The target is a putative pyridoxamine 5'-phosphate oxidase domain from Archaeoglobi: MISTIPGWIEDVFEKYLTAEFTYLDGEMPRTIAVLPYYDAKKKSIVITTSPAFYRKVACIKKNPRVSVLFSNPKYSGIEERAVVLVLGIAKVSENVEENLSYLMNLMINHKDCWKKTVLTKMAEELMSPLAKRLLDWYVYRILIEVKPQRLLFWRDGDVENDPEILEGVS

The starting design is a 67-residue minibinder: NREAIMFMFIKLLIIMTSPTSPEETIREIKEVKKRLKELIKRFKDERDRKILKVLLKIAKKMEEKAK

Co-folded model of the target and the binder:
Amino acid sequence: MISTIPGWIEDVFEKYLTAEFTYLDGEMPRTIAVLPYYDAKKKSIVITTSPAFYRKVACIKKNPRVSVLFSNPKYSGIEERAVVLVLGIAKVSENVEENLSYLMNLMINHKDCWKKTVLTKMAEELMSPLAKRLLDWYVYRILIEVKPQRLLFWRDGDVENDPEILEGVS
Amino acid sequence: NREAIMFMFIKLLIIMTSPTSPEETIREIKEVKKRLKELIKRFKDERDRKILKVLLKIAKKMEEKAK
Repeated sequence: MISTIPGWIEDVFEKYLTAEFTYLDGEMPRTIAVLPYYDAKKKSIVITTSPAFYRKVACIKKNPRVSVLFSNPKYSGIEERAVVLVLGIAKVSENVEENLSYLMNLMINHKDCWKKTVLTKMAEELMSPLAKRLLDWYVYRILIEVKPQRLLFWRDGDVENDPEILEGVS
Repeated sequence: NREAIMFMFIKLLIIMTSPTSPEETIREIKEVKKRLKELIKRFKDERDRKILKVLLKIAKKMEEKAK
């Protein structure tokens, strides 16, 4: 587990809108785009998913080794095109009541409002007649909390160079 | 039924992101709290009631922060 993360890397975790999340389905890696949260107190990347899309949760319960790639600074306000690869261990939390409380408290205390704006715009679109049948998917969230064990990073984004590496303390 | 839960959730998100005056924000939060208390009395499903209680607790915290 990494207990001290450079401040500029924490800015990447807090400010990048999207990341690429990879988990193992047996021996096969699967990657999806996610809207991650960062919990600076826990030093954890937090990903959410609906109970309706349970396959990734089941896979993670069998093998918790995951990665999160931060490679897209668009809308972050960060001018550097940093790339950060998180190699970590995932913990799944399925109590949707506790998870909702956790997520909303994280959003209340976060100075960066851009994720709230994106969620609000998405939620307004979901209030359309067509989307109303999916409403419970956005309140009932499963959490995937990723604890970083190793960070590979390219501060200037030039991935042709070898990354710098920060290892965790086991 | 659960549409009401989603509506309360969305309303709180809109309040969080809206740059309105503190007085307007507090008024909106109080209205949401009142509606949440009414919904908690009507809903029979325990998980739904727990979710509504979480939203009520969040609304109270948002109100304190806006003061």

The site is mostly helical. Target residues L100, M104, M107 and I108 form a hydrophobic stripe, edged by E97, S101 and N105, and beside it lie L135, D136, Y138, V139 and the loop residue Y140. The binder's first helix covers this second patch and part of the stripe, while its third runs from V96 and Y140 to I108. All structures and outcomes here are computed, not measured. Every mutation is in the binder, and each round is made on the baseline, the best design so far.

Round 1 introduces I5M, V54I and K65V, and the variant is probably much looser than the baseline. Binder V54 sits against target E97, L100 and S101, K65 hydrogen bonds to the backbone of I108, and I5 only grazes V139 and Y140. Isoleucine may crowd the first spot, and a valine side chain cannot donate that hydrogen bond, but the variant has no reliable placement in which to check either idea.

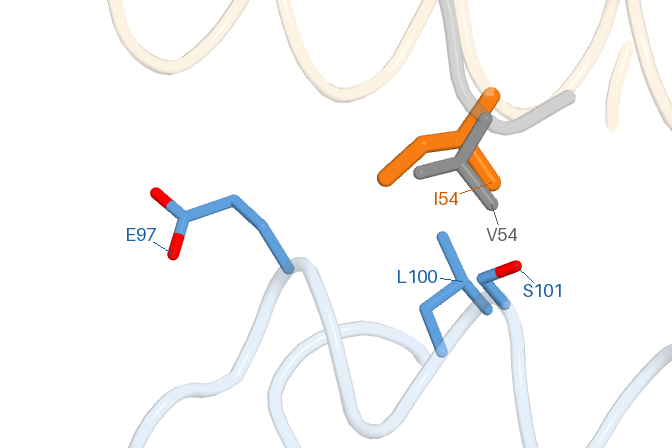
V54I with target E97, L100 and S101; in the close-ups, old side chains are gray, new ones orange and target residues blue. The close-ups each come from a single predicted structure, whose polar contacts are dashed; the text goes by what most predictions agree on, which may be fewer bonds.

In round 2, I5M, M6Y and R47E make the binder a worse partner in the prediction. The complex is too uncertain to read. In the baseline, M6 lies against target L135 and Y138, and R47 forms a salt bridge with E97. Glutamate at 47 would put like charges together, a plausible cost, though the bulkier tyrosine may also contribute.

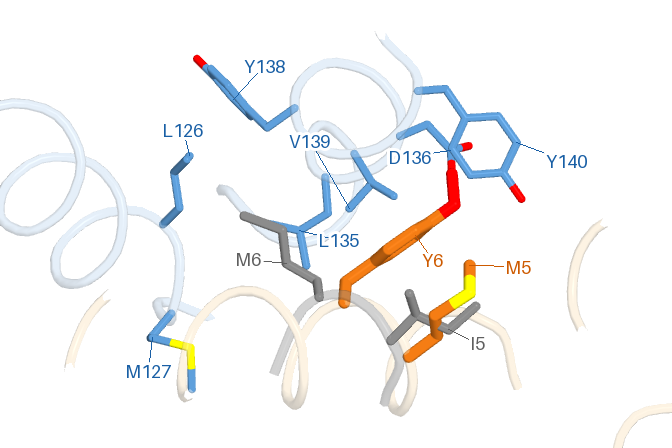
M6Y and I5M near target L135, Y138, V139 and Y140.

The R2M, M6V, V54S variant of round 3 is predicted to be a much weaker binder. It gives up the charge that pairs binder R2 with target D136, shortens the side chain facing L135, and puts a small hydroxyl beside L100. With no trustworthy model of the complex, I cannot apportion the loss.

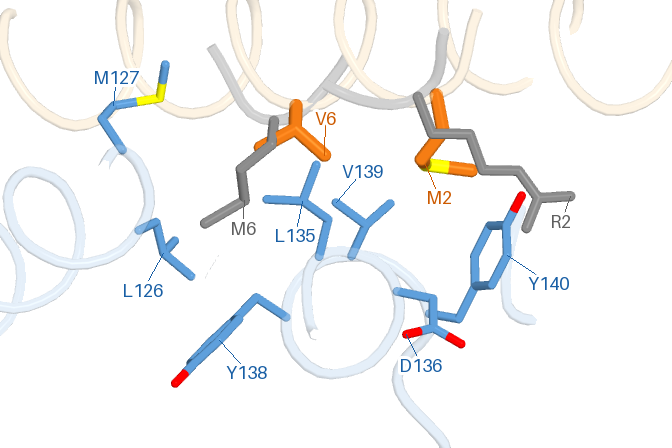
M6V and R2M near target L135, D136, Y138 and Y140.

When E3R and I51E go in for round 4, the computed verdict is severe impairment, and the binding mode is unresolved. Binder I51 is normally surrounded by target V96, E97, L100, V139 and Y140, so glutamate would bury a charge in a largely nonpolar pocket next to another acid. E3R also places a positive charge near target K132.

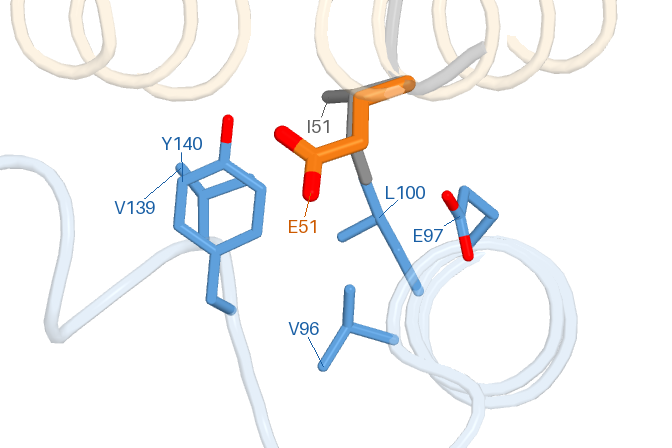
I51E laid onto the earlier design's pose, with target V96, E97, L100, V139 and Y140.

Next to the baseline, round 5's V54A, K65R variant is expected to bind far worse. Alanine would fill less of the space by target L100 and S101, while arginine keeps the charge at 65 but changes the geometry offered to the I108 backbone. No dependable arrangement emerges, so both explanations are conjecture.

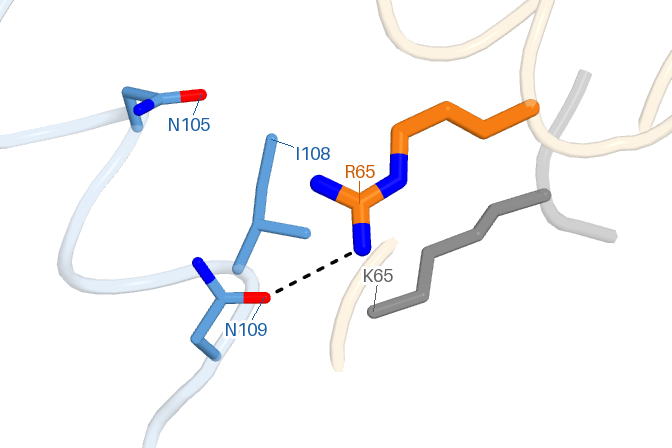
K65R beside target N105, I108 and N109.

With F9Y, R47Q and K50R in round 6, the modelled binder holds the target more firmly. Y9 keeps the phenylalanine's contacts with target L100, M104 and V139. Q47 loses the salt bridge to E97 and only skims the surface, but R50 now makes a salt bridge where lysine merely touched E97. The guanidinium may be better placed from there, although no single mutation can be credited. All three enter the baseline.

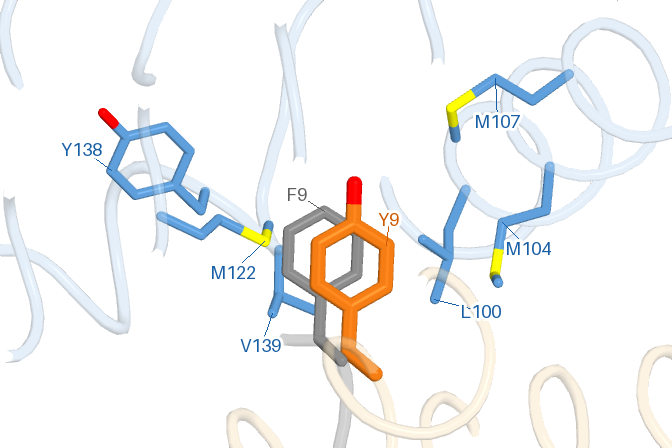
F9Y among target L100, M104, M107, Y138 and V139.

Round 7 tries R2W, I10Y and I58V, which probably give a much looser complex, and one the model cannot place with assurance. Tryptophan cannot replace the ion pair between binder R2 and target D136. In this baseline I10 has no consistent partner and I58 touches M104 and I108, but what their replacements do is unknown.

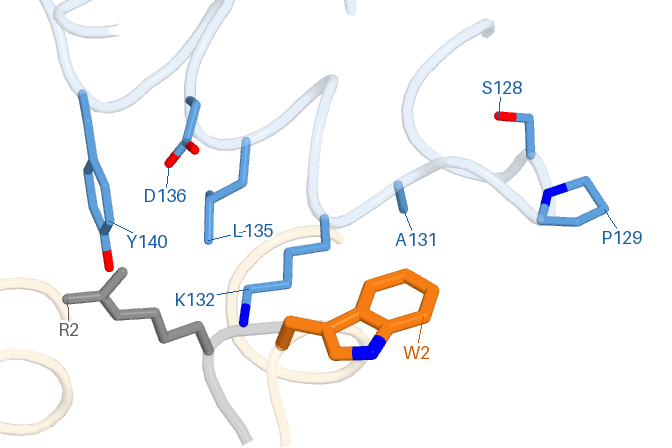
R2W near target K132, L135, D136 and Y140.

In round 8, T17A and K61I make no appreciable difference to predicted binding. A17 reaches target K116, where threonine had no lasting contact. I61 loses the lysine's hydrogen bond to N105 and only brushes N105 and I108, and R50 loses some packing against E97. Either these peripheral contacts matter little or the changes cancel. Neither mutation is kept.

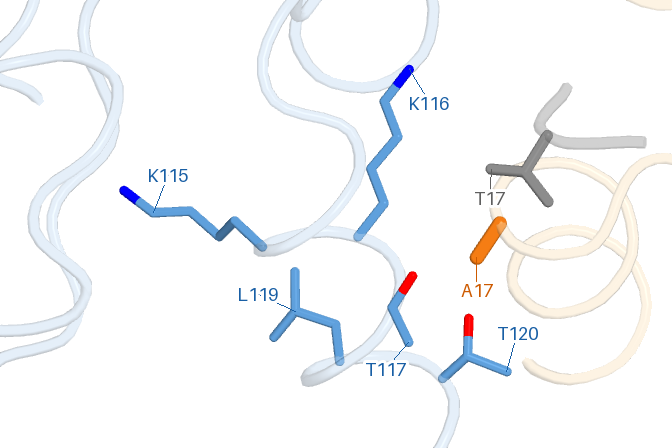
T17A near target K115, K116, L119 and T120.

Round 9's R2H, V54M variant is a far weaker binder by prediction, with no credible docking to inspect. Histidine is shorter than arginine and mostly neutral, making it a poor substitute opposite target D136. Methionine, long and flexible, may not suit the spot that valine occupies between E97, L100 and S101.

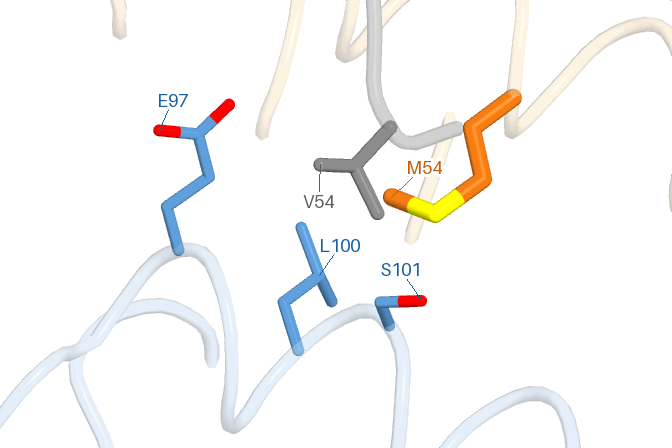
V54M with target E97, L100 and S101.

If M6V and I58S are introduced, as in round 10, the predicted result is a large improvement. V6 keeps target L135 and trades Y138 for V139. S58 still touches M104 but lets go of I108, as does binder K65, while Q47 settles against Y140. Smaller side chains may let the helices seat better, though the contacts alone do not explain so large a gain. M6V also appeared in round 3, so its companions or its background evidently matter. Both mutations are carried forward.

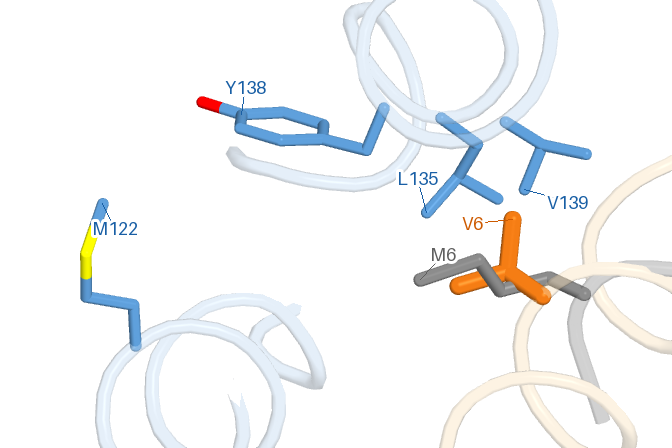
M6V with target M122, L135, Y138 and V139.

Against this baseline, round 11's E3D, V54L variant binds far worse in the calculation. Binder E3 had a salt bridge to target K132 and touched L135, and the shorter aspartate does neither. L54 retains only E97, and its neighbor L55 also comes off L100, although K65 regains I108. Leucine may be holding this part of the third helix away from the stripe.

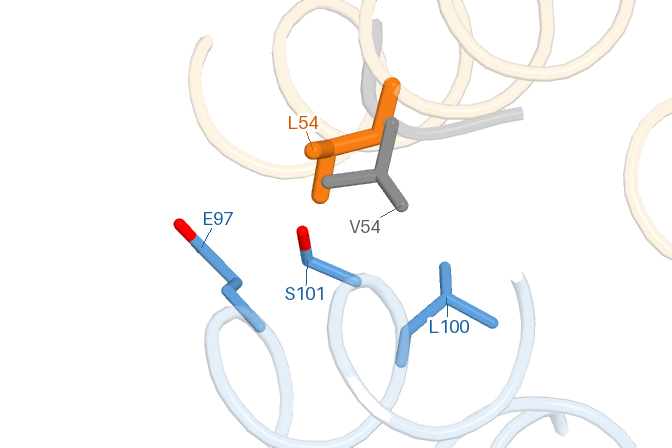
V54L with target E97, L100 and S101.

With A4P and I10F in round 12, the binder is predicted to grip more firmly. Position 10 switches from target A123 to Y138, and binder Y9 now meets Y138 too, while L13 loses L119. This little aromatic cluster is an attractive explanation. Position 4 has no regular target contact before or after, but proline is often tolerated in a helix's first turn and could contribute indirectly. The pair joins the baseline.

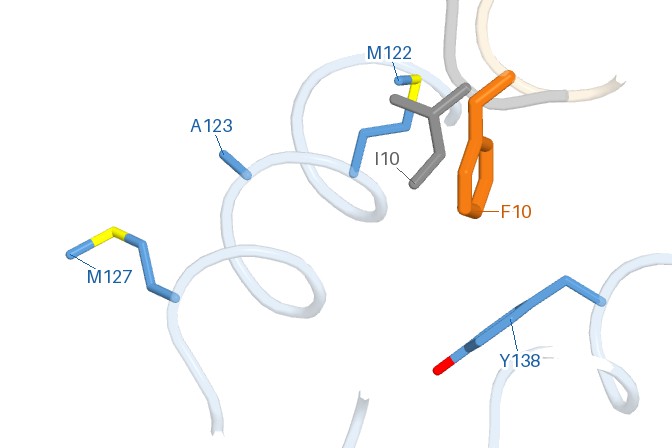
I10F with target M122, A123, M127 and Y138.

Round 13 brings T17G and K37R, and binding is probably much looser. Neither binder T17 nor K37, on the second helix, has a persistent target contact, and the variant's position is uncertain, so the contacts offer no explanation. Glycine might destabilize the end of the first helix.

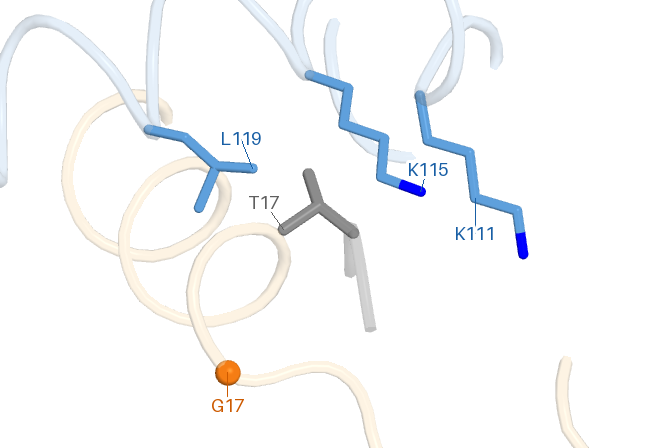
T17G laid onto the earlier design's pose, near target K111, K115 and L119.

In round 14, R2E and V54A make the modelled binding far worse. E2 abandons target D136 and Y140, as one would expect when an acid replaces the positive half of a salt bridge. A54 loses L100 and scarcely reaches E97 or S101. Binder L13 recovers L119, but that evidently does not compensate.

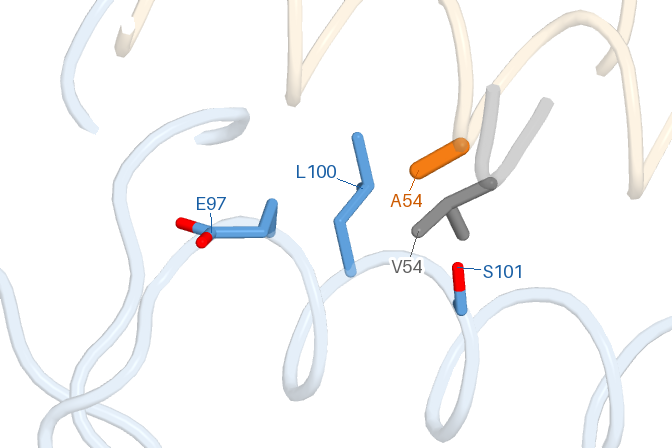
V54A with target E97, L100 and S101.

The F10L, V54T, M62E variant in round 15 is computed to be a much weaker binder. L10 leaves target Y138 for A123. T54, though close to valine in shape, makes only glancing contacts, which suggests that polarity matters here as well as size. E62 gives up I108, and the loss appears to spread: binder K61 comes off N105 and I108, and M16 off M107, even as I51 gains V139.

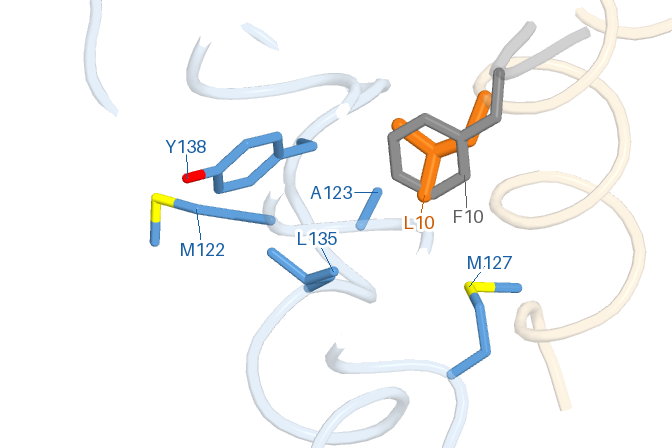
F10L with target M122, A123, M127, L135 and Y138.

When round 16 introduces R2L and E3G, the prediction is severe impairment. L2 still lies against target D136 and Y140, but the salt bridge is gone, and position 3 has no firm contact either before or after. This suggests that R2 supplies more than packing, although glycine could also be fraying the helix.

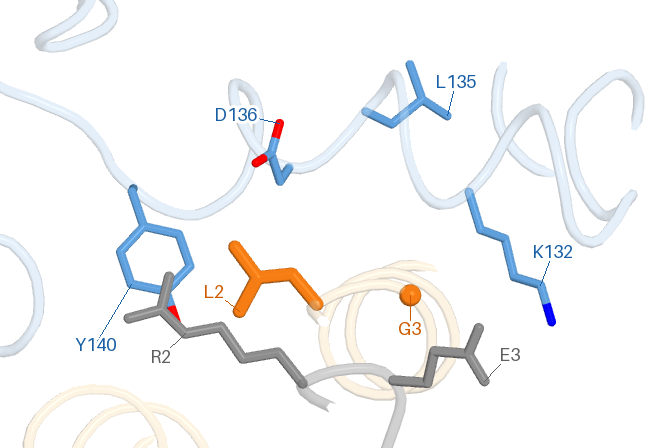
R2L and E3G near target K132, L135, D136 and Y140.

Compared with the baseline, round 17's I5V, R50I, K65E variant is expected to bind much worse. I50 touches target E97 but cannot pair with its charge. E65 loses the hydrogen bond that K65 now makes to N109, and most of its contact with I108. V5 and R2 pick up L135, while R2 loses packing against D136 and Y140, and V6 loses V139. Both helices seem to be disturbed.

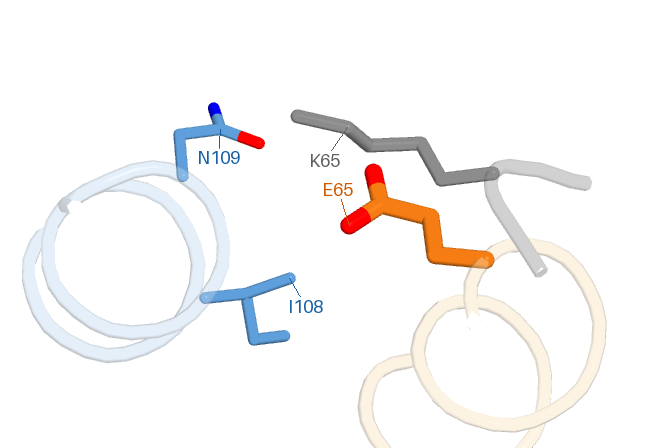
K65E beside target I108 and N109.

With F10A and V54L in round 18, the binder holds the target far less firmly in the model. A10 moves to target A123, L126 and M127, and binder V6 and Y9 gain L126, but both 9 and 10 lose Y138. L54 again misses L100. Q47 swaps V96 for a hydrogen bond to E97, and R2 loses packing against D136. The new contacts apparently cannot replace the old ones.

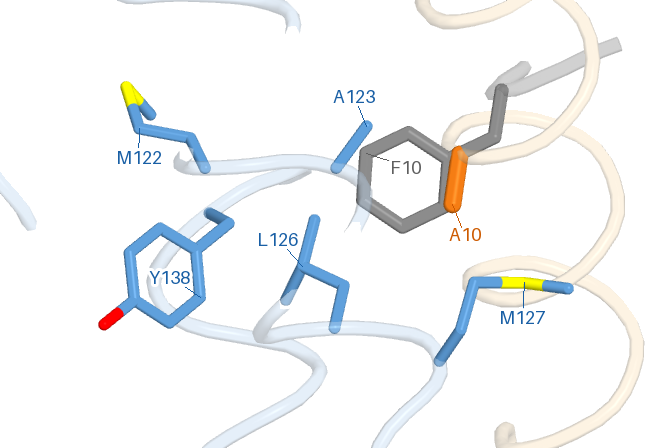
F10A with target M122, A123, L126, M127 and Y138.

Round 19 tests V6F and D48H, and the complex is probably much looser. F6 keeps target L135 and V139 and exchanges D136 for Y138. H48 loses the aspartate's hydrogen bond to Y140, while binder Q47 comes away from V96 and Y140, and I51 from V96. Either the missing bond or a ring wedged in at position 6 could be lifting the start of the third helix.

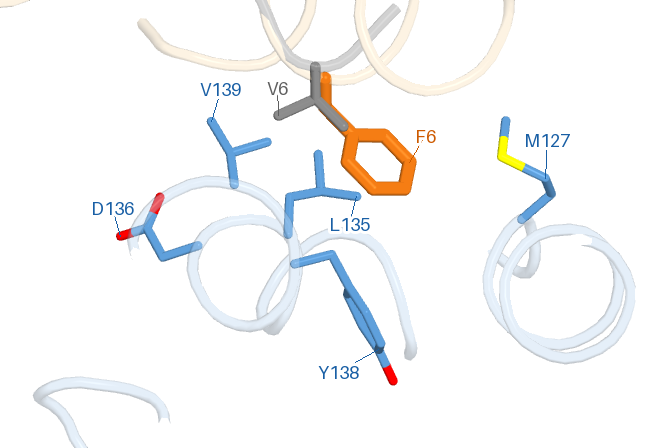
V6F with target M127, L135, D136, Y138 and V139.

The best design is therefore the one from round 12, carrying A4P, M6V, F9Y, I10F, R47Q, K50R and I58S. It has a confidently modelled interface and is predicted to bind far better than the starting design.

Its sequence is: NREPIVFMYFKLLIIMTSPTSPEETIREIKEVKKRLKELIKRFKDEQDRRILKVLLKSAKKMEEKAK

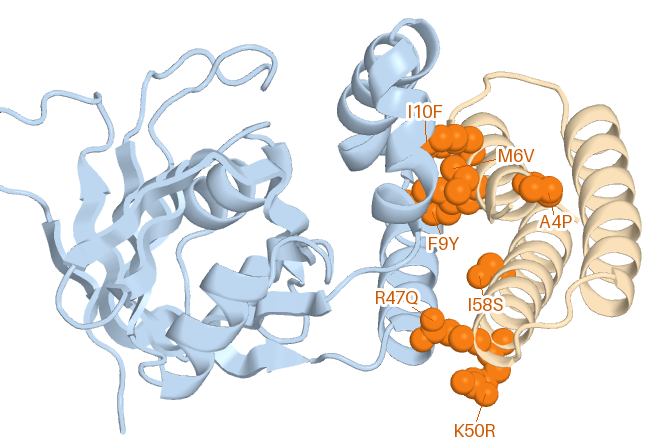
The whole final complex, with the target pale blue, the binder pale orange and side chains that differ from the start as orange spheres.

The predictions favor a hydrophobic center with well-placed polar groups around it, though mutations always came in groups and individual preferences are inferred. On the binder's first helix, they favor a compact valine at 6 against target L135 and V139, and aromatic rings at 9 and 10 that meet Y138, with L12, L13 and M16 covering M104 and M107. On the third, nonpolar I51, V54 and L55 cover L100, a small serine suffices at 58 beside M104, and M62 covers I108. Valine at 54 is the most persistent preference, since every variant that replaced it, with something larger, smaller or more polar, was predicted to be far worse.

Around the rim, the predictions favor arginine at binder position 2 for target D136, arginine at 50 for E97, aspartate at 48 for Y140, and lysine at 65 for I108 and N109. Every variant replacing R2 or K65 also fared far worse, whereas K61 appears more negotiable. The things to avoid are acids facing D136 or E97, charge at the nonpolar positions 51 and 62, large rings at 6, and possibly glycine in the first helix.